Student: The target is a PucR family transcriptional regulator ligand-binding domain-containing protein from Bifidobacterium mongoliense.

Target sequence: MTPTMHDVMTDPMFARTDPTIEAGEAGMDRTVRWAYTNERYDIASFLSGGELVIIEGSALLGHMGDDEIIRYVDTLVDAGVAGLAIELVEGVRTVPKAMIARADERGLPVIGMHRRMPFVDLCQSINTSIVKDQLLVQVRTD

Starting binder: MREMMEAVERYGRRHVSRRDMERYRRFMRRHEGASEERALYLMVKFLSKALGIPPADFLERVREEAR

Tutor: All structures here are computed, and every binding effect is a prediction, not a measurement.

Student: What does the binder mutation Ala56 to Trp do?

Tutor: It is predicted to improve binding, giving the current lead. In binder helix 4, alanine touches only the target's Arg33, while tryptophan also reaches Thr2, Ile130 and Gln134. That broad ring probably outweighs the losses nearby, including binder Asp57's salt bridge to Arg33.

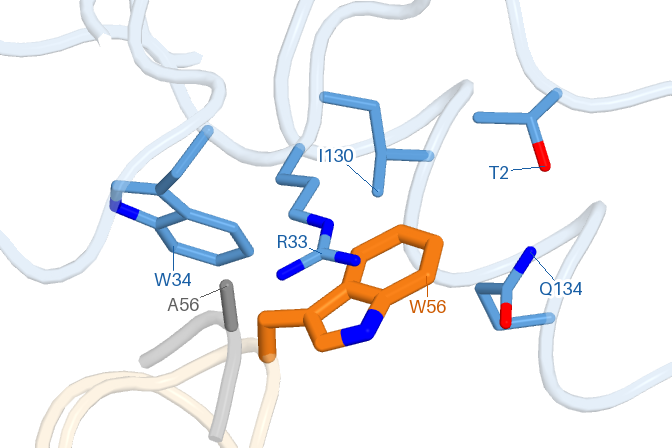
Ala56 to Trp near target Thr2, Arg33, Ile130 and Gln134, with the old side chain gray, the new orange and target residues blue. Here and below, any dashes link polar atoms that lie close in one sampled model; the discussion ignores those that don't recur across predictions.

Student: What about Met1 to Leu, Tyr41 to Phe, Val44 to Leu and Arg63 to Lys together?

Tutor: The modelled interaction gets much weaker, with no reliable placement of the binder. All four original residues touch the target, so the blame cannot be assigned.

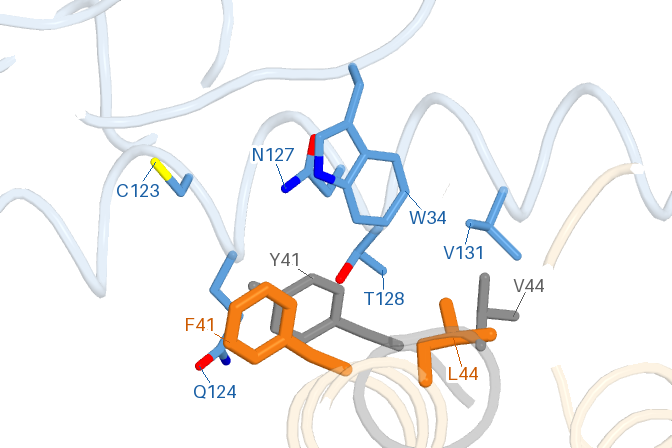
Tyr41 to Phe and Val44 to Leu near target Trp34, Asn127 and Val131.

Student: And Met4 to Phe?

Tutor: That is predicted to be harmful. In helix 1, methionine rests against the target's Leu135 and Leu136. A rigid ring may fit there less easily, though the variant's position is uncertain.

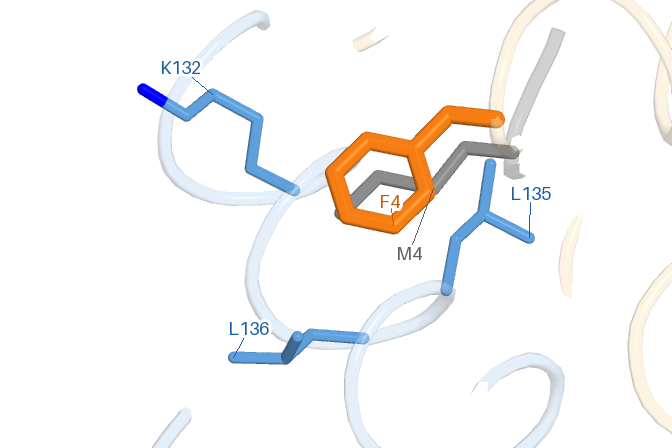
Met4 to Phe beside target Leu135 and Leu136.

Student: How does Tyr41 to Ala fare?

Tutor: It is predicted to bind far worse. This helix 3 tyrosine lies against the target's Trp34, Gln124 and Asn127, a span a methyl group presumably cannot cover. No dependable complex emerges.

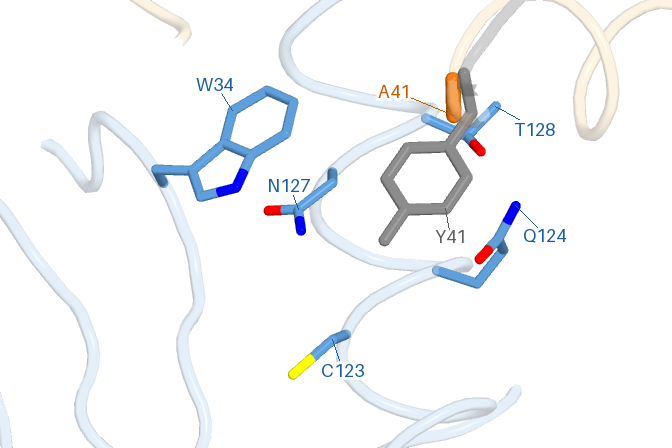
Tyr41 to Ala near target Trp34, Gln124 and Asn127.

Student: Suppose we change Pro55 to Leu?

Tutor: Predicted binding suffers greatly, and the binder's placement becomes unclear. Proline meets the target's Trp34 at the start of helix 4, where its compact ring may both fit snugly and set the backbone's shape.

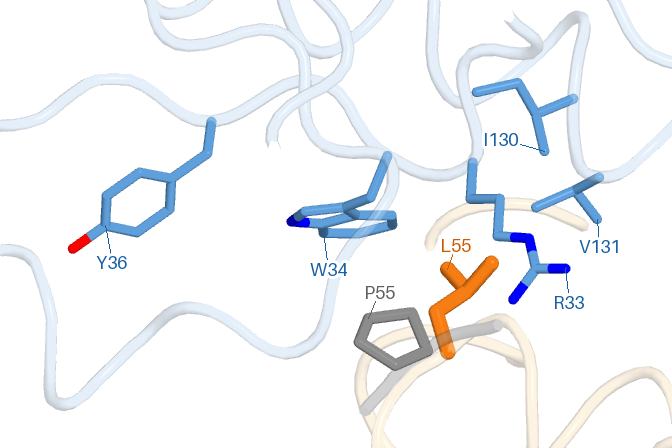
Pro55 to Leu near target Trp34 and Tyr36.

Student: What happens with Met4 to Asp?

Tutor: The modelled interaction weakens. Aspartate keeps the target's Leu135 but loses Leu136, and binder Trp56 slips off target Thr2 and Ile130. The short side chain probably brings its charge too close to the leucines.

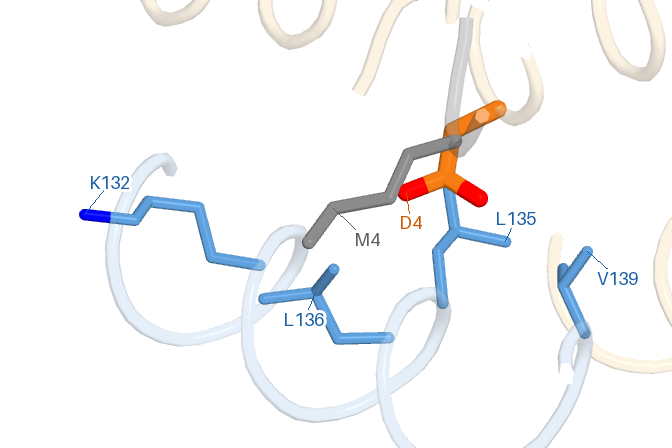
Met4 to Asp beside target Leu135 and Leu136.

Student: And Leu59 to Glu?

Tutor: It is predicted to impair binding severely. This helix 4 leucine nestles against the target's Val131, Gln134 and Leu135. Burying a charge there is likely costly, although the variant has no trustworthy arrangement to inspect.

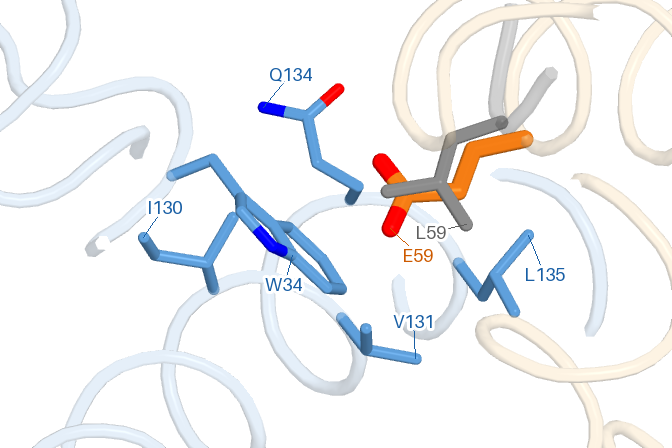
Leu59 to Glu near target Val131, Gln134 and Leu135.

Student: The next round combines Met4 to Leu, Pro54 to Asp, Trp56 to Ala and Asp57 to Glu.

Tutor: This set is predicted to bind worse, and how it sits is unresolved. Giving up tryptophan's reach plausibly contributes, but the other mutations could too.

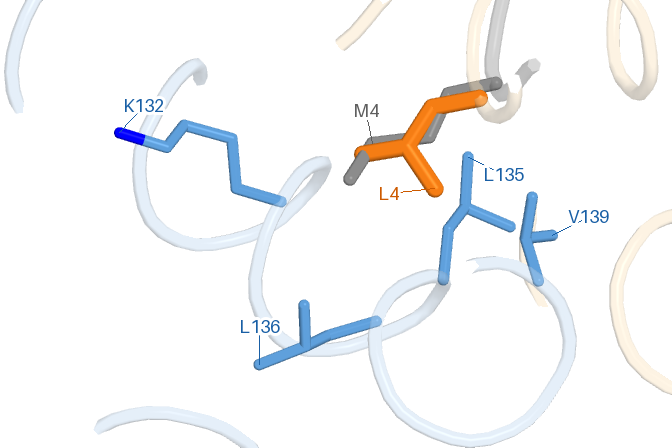
Met4 to Leu near target Leu135 and Leu136.

Student: What about Arg38 to Lys?

Tutor: It is predicted to be harmless, with no clear gain, so the lead keeps arginine. From helix 3, lysine still touches the target's Gln124 but lacks arginine's hydrogen bond to it, suggesting that bond matters little.

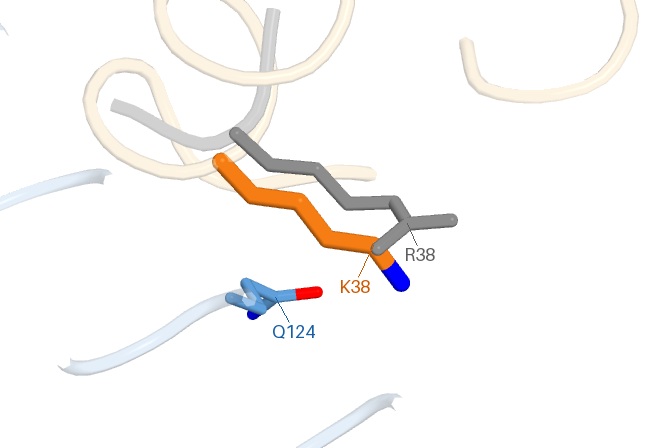
Arg38 to Lys beside target Gln124.

Student: And Met4 to Glu?

Tutor: The modelled interaction gets stronger, and this becomes the current lead. Glutamate touches the target's Leu135 and Leu136 just as methionine does, so the contacts don't explain the gain. Being longer than aspartate, it may pack while keeping its charge in water.

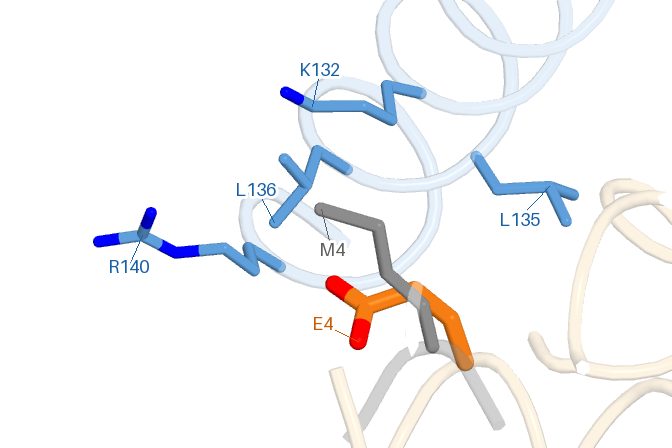
Met4 to Glu near target Lys132, Leu135 and Leu136.

Student: How about Arg63 to Lys alone?

Tutor: That is predicted to be helpful, and it joins the lead. In helix 4, lysine retains the hydrogen bond to the target's Gln134 and the contact with Gln138. Binder Met1 gains target Leu136 while binder Val62 loses Leu135, so the benefit may come from a subtle repositioning.

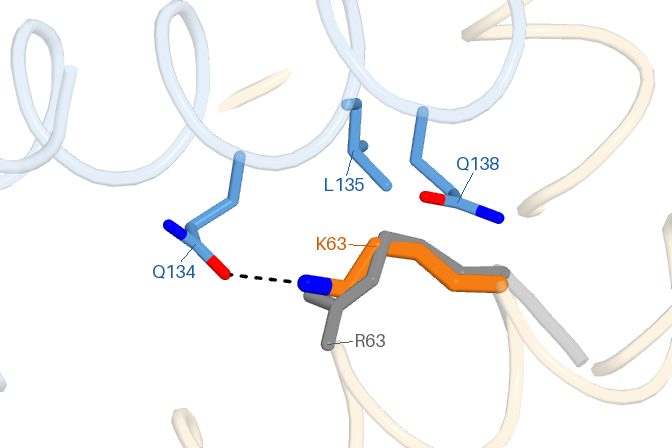
Arg63 to Lys near target Gln134 and Gln138.

Student: Now take Leu40 to Ala, Lys45 to Arg, Pro54 to Asn and Leu59 to Val.

Tutor: Together they are predicted to improve binding, and all four carry forward. Asn54, in a loop, hydrogen-bonds to the target's Ser48, which proline only touched. Val59 keeps target Gln134 and Leu135 but loses Val131, Ala40 now only grazes Val131 and Leu135, and position 45 still has no lasting contact.

Elsewhere, binder Met1 and Val8 reach target Leu135, and Trp56 gains a backbone hydrogen bond with Gln134, though Lys63 leaves Gln138. Smaller side chains may let the helices settle differently, but no single mutation can take the credit.

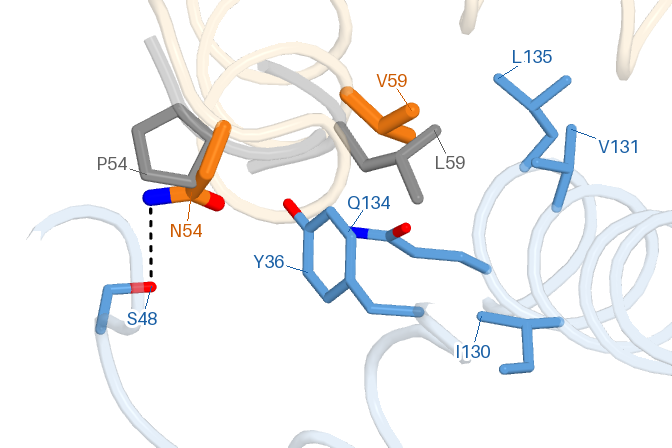
Leu59 to Val and Pro54 to Asn near target Ser48, Gln134 and Leu135.

Student: What of Glu4 to Met, Ala40 to Leu, Trp56 to Ala and Lys63 to Leu?

Tutor: The modelled interaction becomes far weaker, without a credible bound arrangement. The set undoes two individually favorable mutations, at 4 and 56, and leucine cannot make Lys63's hydrogen bond to the backbone of target Gln134. Their separate costs are unknown.

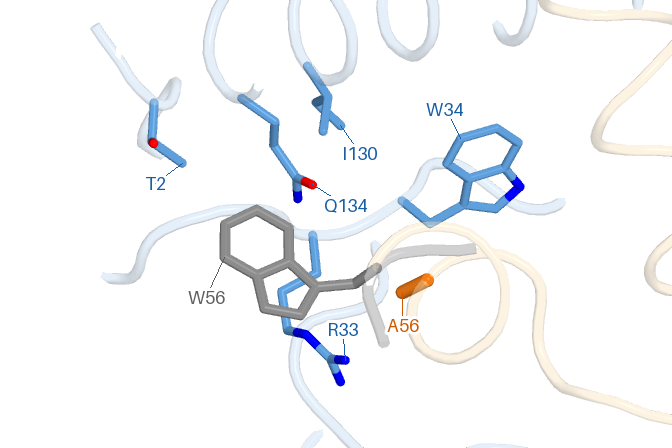
Trp56 to Ala near target Thr2, Arg33, Ile130 and Gln134.

Student: And Glu4 to Gly?

Tutor: It is predicted to impair binding. Glycine only brushes the target's Leu135 and Val139, giving up glutamate's packing against both leucines. It may also loosen helix 1.

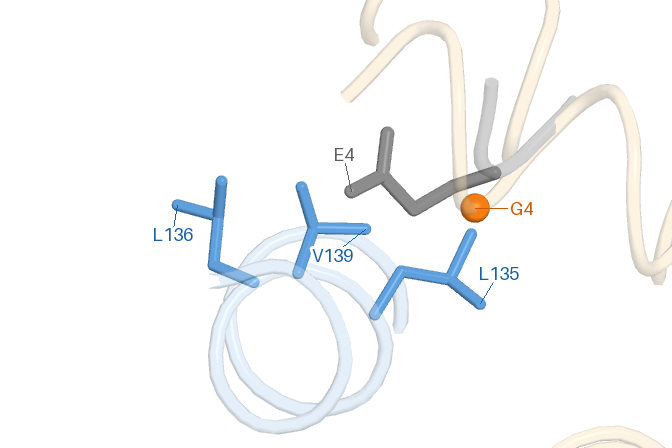
Glu4 to Gly near target Leu135, Leu136 and Val139.

Student: What does Tyr41 to Asp do?

Tutor: The variant is predicted to bind much worse. Aspartate keeps the target's Asn127 and Thr128 but loses Trp34 and Gln124, and binder Met1 leaves target Leu135. A small charged group seems a poor substitute for the ring.

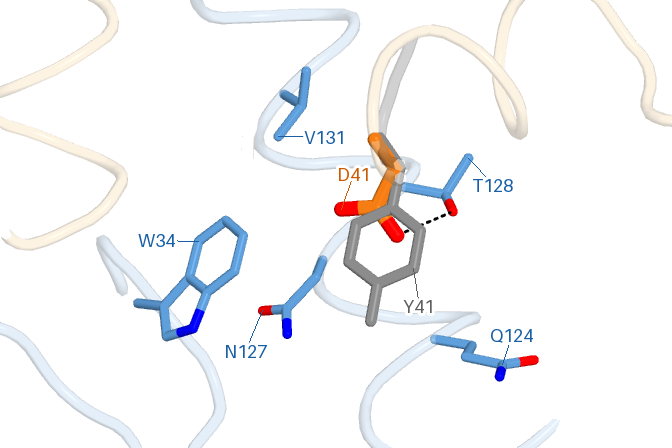
Tyr41 to Asp near target Trp34, Gln124, Asn127 and Thr128.

Student: And Tyr41 to Lys?

Tutor: This is predicted to be very harmful, and the binder's location is in doubt. With alanine, aspartate and lysine all faring badly, the site appears to need a broad, uncharged surface rather than mere length.

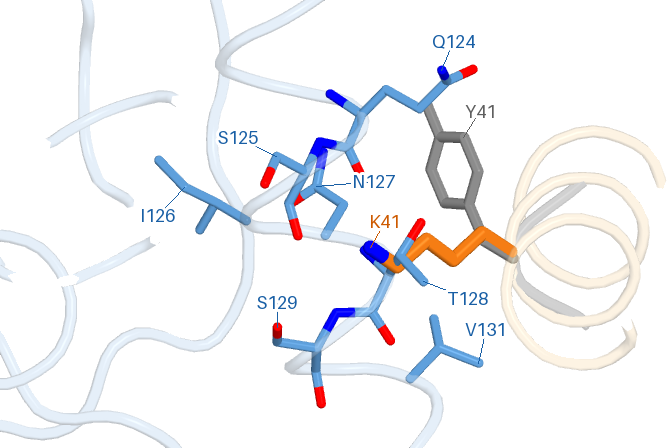
Tyr41 to Lys, overlaid on the earlier design's pose, near target Gln124, Asn127 and Thr128.

Student: How does Lys63 to Glu turn out?

Tutor: The modelled interaction weakens sharply. Glutamate touches the target's Gln138 and Val139 but cannot donate lysine's hydrogen bond to the Gln134 backbone. Binder Glu60 also loses its bond to Gln134, while Glu4 and Val8 lose target Leu136 and Leu135, respectively. The position seems to favor a positively charged donor.

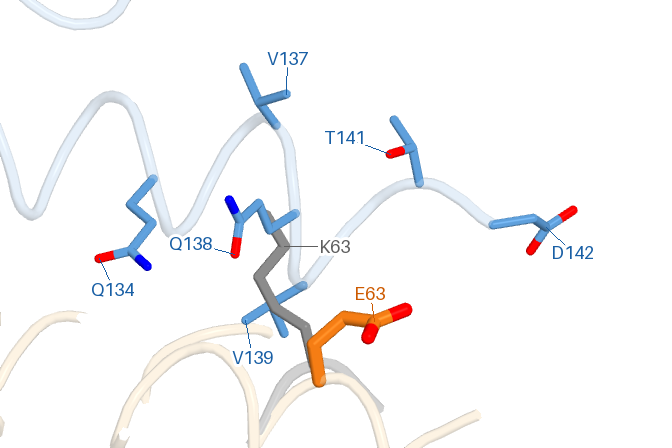
Lys63 to Glu near target Gln134, Gln138 and Val139.

Student: What about Glu37 to Gln, Arg38 to Lys, Glu60 to Ala and Arg67 to Lys?

Tutor: The combination is predicted to impair binding greatly. Gln37 still touches the target's Lys132 but has no salt bridge, Ala60 drops the hydrogen bond to target Gln134, and Asn54 loses its bond to target Ser48. Lys38 scarcely reaches the target, and position 67 has no stable contact either way. The lost polar links are plausible causes, but none is isolated.

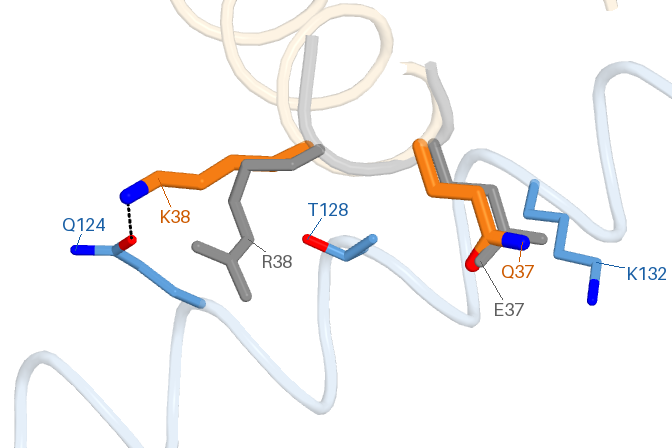
Glu37 to Gln and Arg38 to Lys near target Gln124, Thr128 and Lys132.

Student: Which design comes out best overall?

Tutor: The lead from round twelve, which is predicted to bind far better than the start, with a confidently modelled interface. It carries Met4 to Glu, Leu40 to Ala, Lys45 to Arg, Pro54 to Asn, Ala56 to Trp, Leu59 to Val and Arg63 to Lys.

Final binder: MREEMEAVERYGRRHVSRRDMERYRRFMRRHEGASEERAAYLMVRFLSKALGINPWDFVERVKEEAR

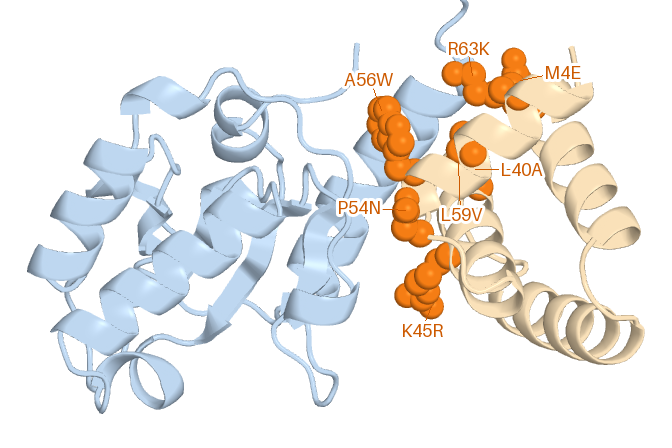
The final complex, with the target pale blue, the binder pale orange and side chains that differ from the start as orange spheres.

Student: So what does this target want from a binder?

Tutor: The predictions favor covering its helix from Gln124 to Leu136 and the neighboring Trp34. On the binder, that means broad rings at Tyr41 and Trp56, a compact Pro55, and nonpolar residues at 44 and 59. Against the target's Leu135 and Leu136, they favor a long, flexible side chain at 4, preferably glutamate, flanked by Met1 and Val8.

They also favor lysine at 63, bonding to target Gln134. Binder Glu37, Asn54 and Glu60, paired with target Lys132, Ser48 and Gln134, look worth keeping, though they were only changed in groups. Position 38 tolerates lysine.

The predictions argue against small or charged residues at 41, leucine at 55, negative charge at 59 or 63, and glycine, aspartate or phenylalanine at 4.